Interviewer: The target is the SAV-6107-like HEPN domain-containing protein from Phycicoccus.

Target sequence: MTTSTLALVERAHDSLLVGYAAESATARHHAAQIAALRAAAAVVAARDRRDRSSSLGPVSLWDLLGRLTPELSEWARHFAVITRRMPLVESGRIRVSVREADDLLRDAEAFLARAELVIGLPTRVDPTPRLAPVRSA

Starting nanobody, numbered sequentially: QVKLQESGGGLVQPGGSLRLSCASSVPNVEFSFLGWYRQAPGKQRELVAGITRSGYTAYADSVKGRFTISRDDAKNTVFLQMNSLTTEDTAVYYCNAKQLTPDVRANYWGQGTQVTVSS

Structure prediction before any mutation:
Amino acid sequence: MTTSTLALVERAHDSLLVGYAAESATARHHAAQIAALRAAAAVVAARDRRDRSSSLGPVSLWDLLGRLTPELSEWARHFAVITRRMPLVESGRIRVSVREADDLLRDAEAFLARAELVIGLPTRVDPTPRLAPVRSA
Amino acid sequence: QVKLQESGGGLVQPGGSLRLSCASSVPNVEFSFLGWYRQAPGKQRELVAGITRSGYTAYADSVKGRFTISRDDAKNTVFLQMNSLTTEDTAVYYCNAKQLTPDVRANYWGQGTQVTVSS
């Protein structure tokens, strides 16, 4: 376990707390995405021989995660879609509902717990984290 | 219905301490987030301290090192220990709990407890 791996996990939890405390859907959604990106970076840092997590853009990070960690590939595909939409959300061209923000925060929490299990850290929330994202209707 | 009841507020001199409590009508583990917010007259409500179900905490910069959030899940209670109080800490303090599960999306607030720091 590298020092950067542990720092990324801690920073992912900080982002989740920011998301829970946020009072707007946009802020919650953004914080949830940052938490997921940090969790993904932690797994890549733990599993990549070269530790490319710090030098990659967010879309490339999800591709690398899926290749390095096939058990997280469905999560990686899920968050890659969210990452591609972020510039449109930030520019205001796509609006984020309260439900979408809450769902993404919940997904980010589940993903971080799964990532912690994959890298060999004990989880604090659920010893059997959700294996795949929940599809919303 | 979930109910949150704050207690422990009051009048205290600068440099003093208070311990706020928030009792929940449901187990603490049902919440993804428990936190304390405060609102001073004429100001917007601000987060003071928060704690997640997994135990991670965060604090406003103005209270770091002086305030500590904690939880007692056996008693369905969250606490805010406030030390080294200043007049700028004078506000109504609100307990907040959020449920963000597939079945429940809810945001609960207590009615508030007044904290007054004056010499």

Designer: All structures and binding effects here are a model's predictions, not measurements.

Interviewer: The first round is G50N, in the binder's CDR2, where glycine only grazes target L17. What happens?

Designer: It is predicted to be very damaging, so the parent stays. No reliable binding arrangement emerges, perhaps because there is no room for a side chain here.

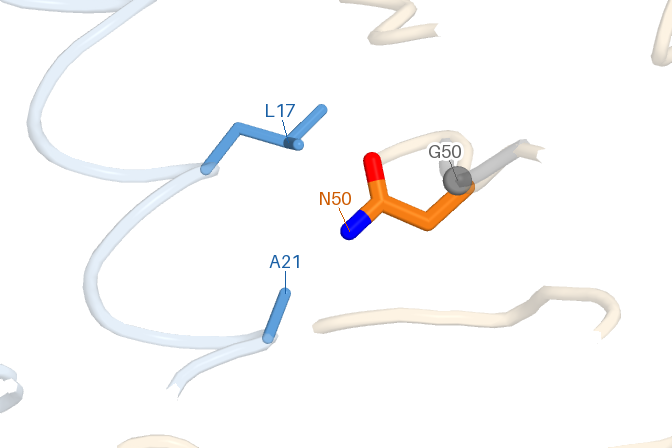
G50N overlaid on the parent's pose near target L17 and A21, with the old residue gray, the new orange and the target's residues blue. Each close-up shows one of several predicted models, with close polar atoms joined by dashes; only those that persist from model to model count as bonds in the text.

Interviewer: What about Y56H, also in CDR2? The tyrosine rests against target H13.

Designer: Predicted affinity increases, and this becomes the parent. Histidine keeps H13, adds target L17 and hydrogen-bonds to D14, whose acidic group probably suits the smaller, polar ring. Binder K98 also gains a salt bridge to target E23.

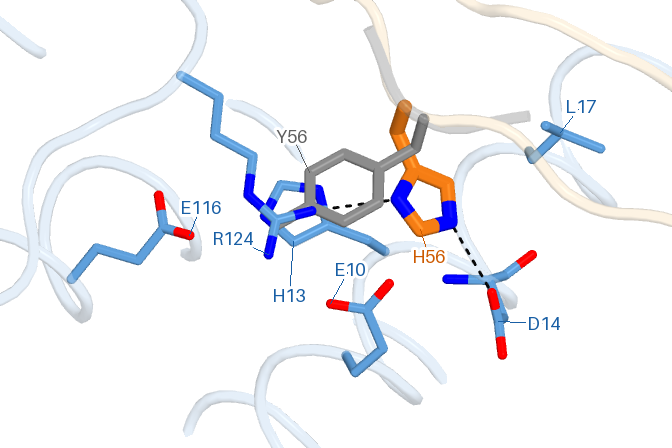
Y56H with target H13, D14 and L17.

Interviewer: Next is S54D+L100P. The CDR2 serine touches target R124 and V125. The CDR3 leucine lies against target Y20 and R28, and its backbone hydrogen-bonds to R106.

Designer: The modelled interaction gets much weaker, and neither replacement is kept. With no dependable complex to inspect, I can't divide the blame.

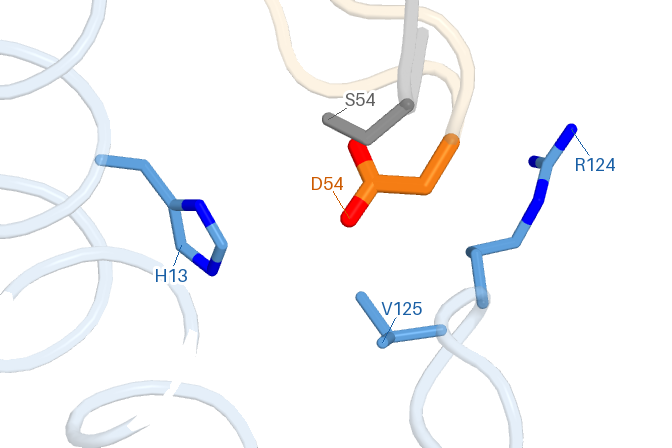
S54D with target H13, R124 and V125.

Interviewer: And L100S, changing only that leucine?

Designer: That is predicted to impair binding, so leucine stays. Serine hydrogen-bonds to target R106 but loses Y20 and R28, suggesting that a small polar group cannot make up for the nonpolar contact.

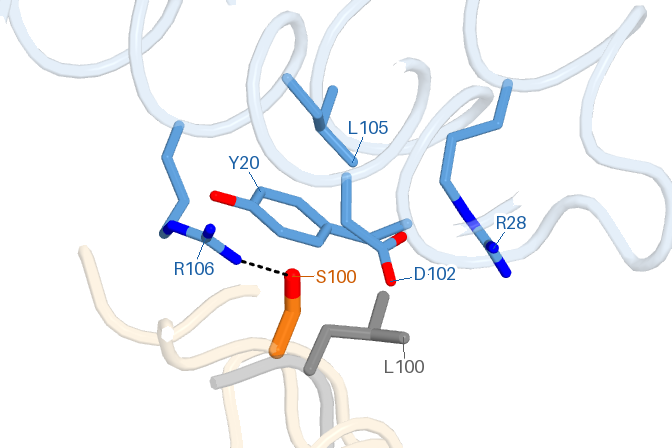
L100S with target Y20, R28 and R106.

Interviewer: R105S is also in CDR3. The arginine touches target V98 and forms a salt bridge with D102, but sits near the positive R28.

Designer: Predicted affinity decreases, and the parent is unchanged. Serine retains only a hydrogen bond to target D102, and binder K98 loses its bridge to target E23. The charge pairing seems worth the nearby repulsion.

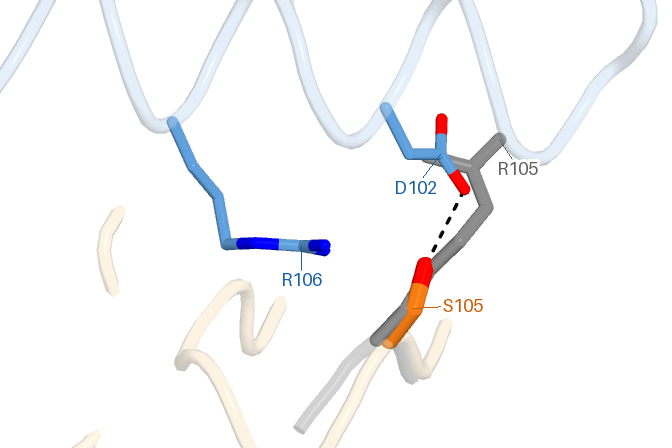
R105S with target D102 and R106, the parent overlaid on the new pose.

Interviewer: How about S54T+R105H? The serine lies against target R124 and V125, and the arginine pairs with D102.

Designer: The pair is predicted to be damaging and is dropped. Threonine keeps serine's partners, while histidine contacts target R99, D102 and D103 without a salt bridge. Binder K98 again loses its bridge too. Lost charge pairing may be the cause, though threonine's effect isn't isolated.

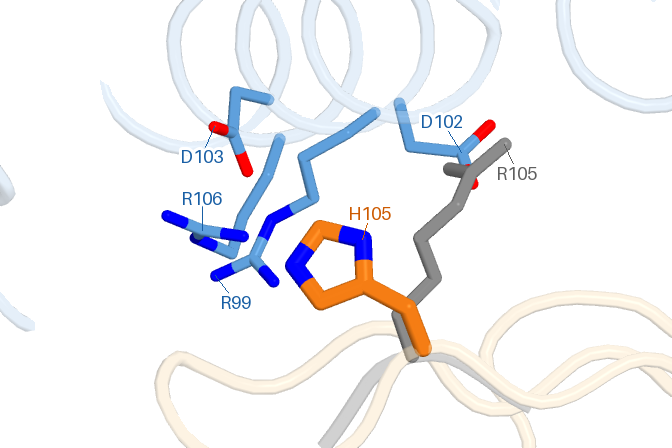
R105H with target R99, D102 and D103, the parent overlaid on the new pose.

Interviewer: Back in CDR2, what does T52I do? The threonine contacts target L17.

Designer: It is predicted to improve binding and joins H56 in the parent. Isoleucine reaches target Y20 as well as L17. Trading a hydroxyl for more hydrocarbon plausibly suits this hydrophobic stretch of helix.

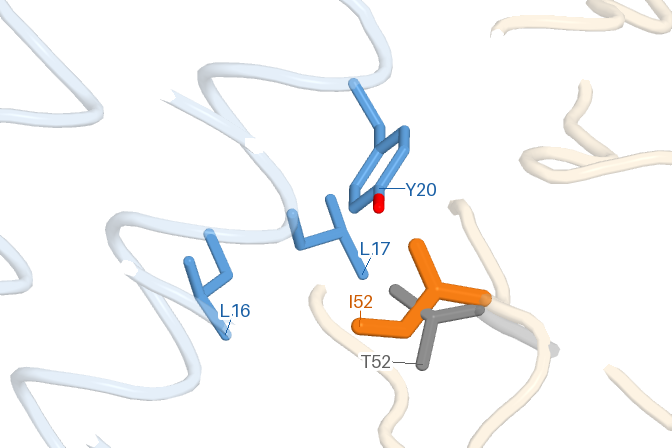
T52I with target L16, L17 and Y20.

Interviewer: Now L100P alone, replacing the leucine that meets target Y20, R28 and R106.

Designer: The modelled interaction gets weaker, so it isn't adopted. Proline makes no consistent target contact, and neighbouring binder P102 loses target R106. The short ring probably lacks leucine's reach, and may restrict the loop's shape.

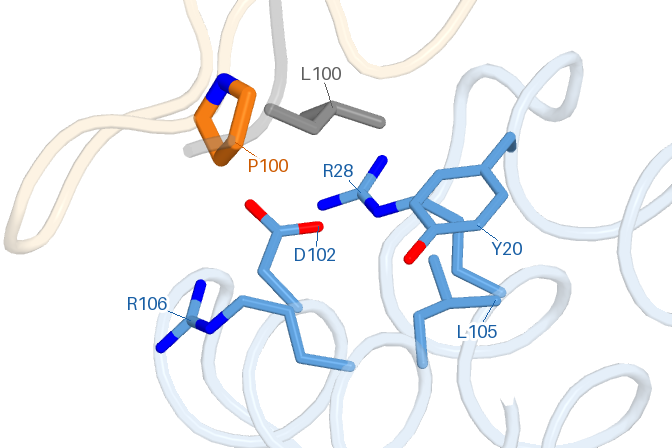
L100P with target Y20, R28 and R106.

Interviewer: In CDR1 there's F33V. The phenylalanine covers target L17, Y20 and A21.

Designer: Predicted affinity decreases sharply, and phenylalanine stays. Valine touches only Y20. It is hydrophobic, but apparently too small to span the patch.

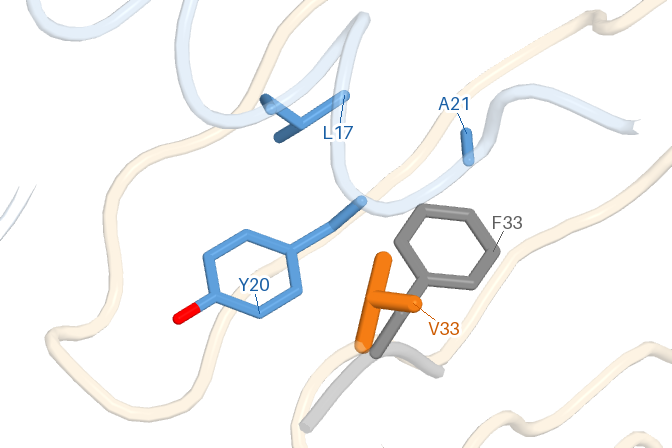
F33V with target L17, Y20 and A21.

Interviewer: What about R105Y, at the arginine that contacts target V98 and bridges to D102?

Designer: It is predicted to impair binding severely and is discarded. The model finds no convincing complex. Tyrosine cannot form the salt bridge, but the contacts don't explain why it fares worse than serine did.

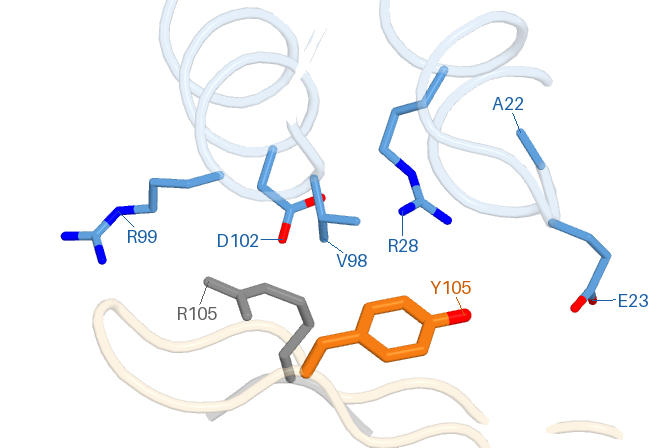
R105Y overlaid on the parent's pose near target R28, V98 and D102.

Interviewer: Then R53M in CDR2, where arginine just brushes target V125.

Designer: That is predicted to be tolerated, with essentially no change, and the parent keeps arginine. Methionine has no lasting target contact, so there was probably little to lose.

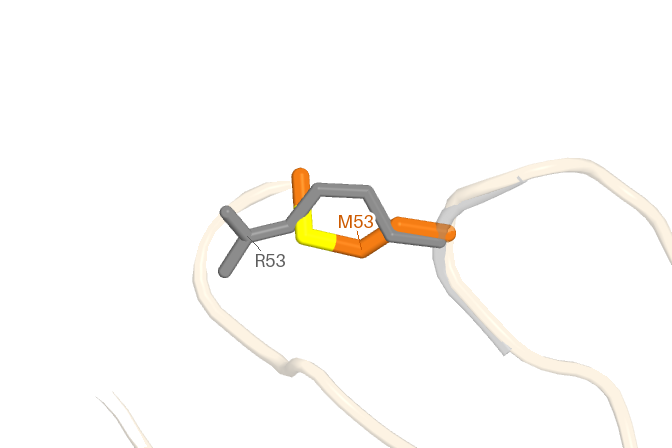
R53M, with no target residue close enough to be drawn.

Interviewer: What follows from G50V+I52W? The glycine is just within reach of target L17, and the isoleucine touches L17 and Y20.

Designer: The modelled interaction gets far weaker, and both are set aside. No trustworthy arrangement appears. Crowding is plausible, as with G50N, but either enlarged residue could be responsible.

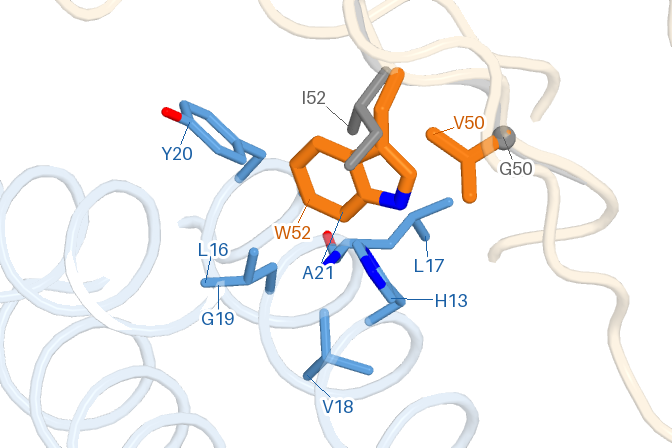
G50V+I52W overlaid on the parent's pose near target L17, Y20 and A21.

Interviewer: And F33E, at the ring over target L17, Y20 and A21?

Designer: It is predicted to be highly damaging, leaving the parent as it is. The model cannot place this binder reliably. A charge is likely costly on that nonpolar surface, and with F33V this suggests a need for both bulk and hydrophobicity.

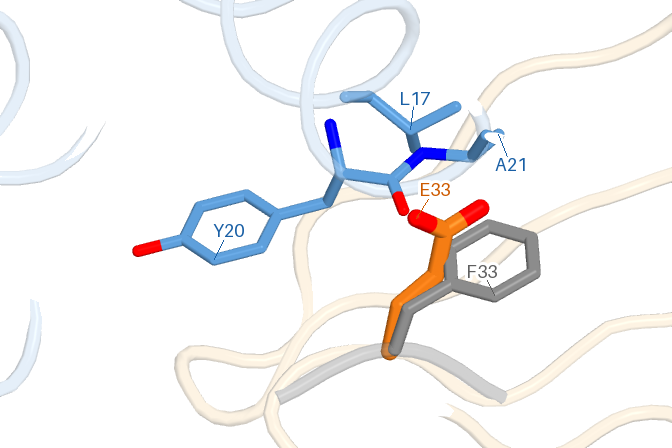
F33E overlaid on the parent's pose near target L17, Y20 and A21.

Interviewer: Take S32P+L100Y. The CDR1 serine touches target Y20, and the leucine touches Y20 and R28.

Designer: Predicted affinity decreases, so neither goes forward. Proline keeps Y20, while tyrosine adds target D102 and L105 and a hydrogen bond to R28. However, binder K98 and N107 lose their bonds to target E23. Those losses may outweigh the gains, though I can't assign them to either replacement.

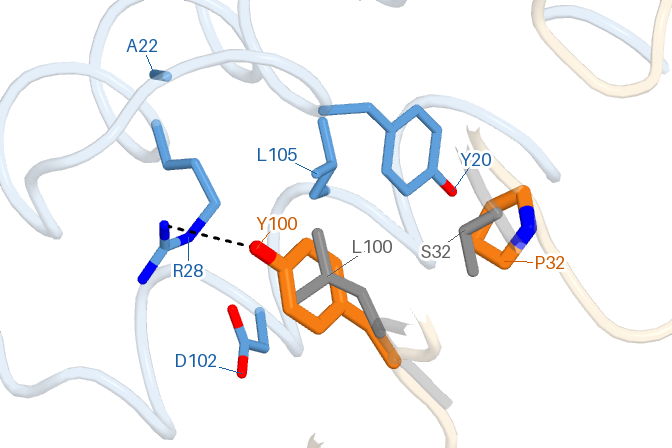
S32P+L100Y with target Y20, R28, D102 and L105.

Interviewer: How does H56L+L100W fare? The histidine touches target H13 and L17 and hydrogen-bonds to D14. The leucine again starts against Y20 and R28.

Designer: Together they are predicted to impair binding greatly, and the parent stands. L56 touches target H13 and L16 but cannot hydrogen-bond to D14. W100 adds target D102 and L105, yet its backbone bond to R106 is gone. The lost polar contacts may matter, but the two effects aren't separable.

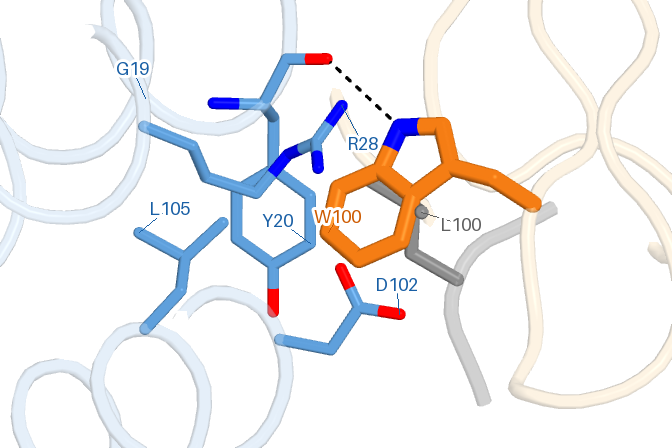
L100W with target Y20, R28, D102 and L105.

Interviewer: And A58K+K98R? The CDR2 alanine touches target L17. The CDR3 lysine rests on target A21, hydrogen-bonds to its backbone and forms a salt bridge with E23.

Designer: This is predicted to be advantageous and becomes the parent. K58 lies along target L17 and V18 and forms a salt bridge with D14. R98 keeps the E23 bridge and hydrogen-bonds to the backbone of target Y20, A21 and A22, despite R28 nearby. Lysine's reach and arginine's extra hydrogen-bond donors could both help, but neither is tested alone.

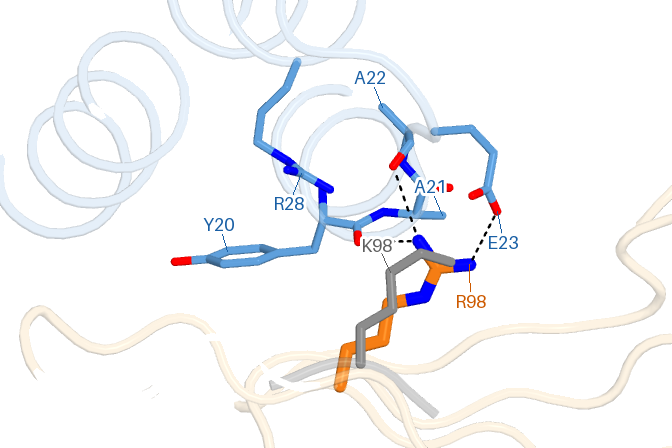
K98R with target Y20, A21, A22, E23 and R28.

Interviewer: Which design is best overall?

Designer: The one carrying T52I+Y56H+A58K+K98R. Its predicted binding is far stronger than the starting nanobody's, and the model is confident of the interface.

Final sequence: QVKLQESGGGLVQPGGSLRLSCASSVPNVEFSFLGWYRQAPGKQRELVAGIIRSGHTKYADSVKGRFTISRDDAKNTVFLQMNSLTTEDTAVYYCNARQLTPDVRANYWGQGTQVTVSS

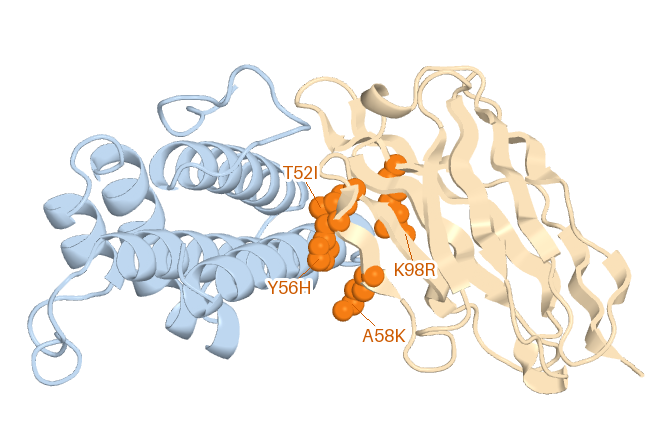
The whole final complex, with the target pale blue, the binder pale orange and side chains that differ from the start as orange spheres.

Interviewer: So what does this target want from a binder?

Designer: The predictions favor hydrophobic cover for target L17, Y20 and A21, from a large ring at binder position 33 and isoleucine at 52, with leucine at 100 against target Y20 and R28. Around that core, they favor partners for the target's acids: histidine at 56 and lysine at 58 for D14, arginine at 98 for E23 and the adjacent backbone, and arginine at 105 for D102. The support for 58 and 98 is joint. Binder position 53 appears more forgiving.

They argue against adding a side chain at binder position 50, shrinking or charging 33, putting serine or proline at 100, and removing the positive charge at 105. Larger rings at 52 or 100 appear only in paired replacements, none of which improves predicted binding.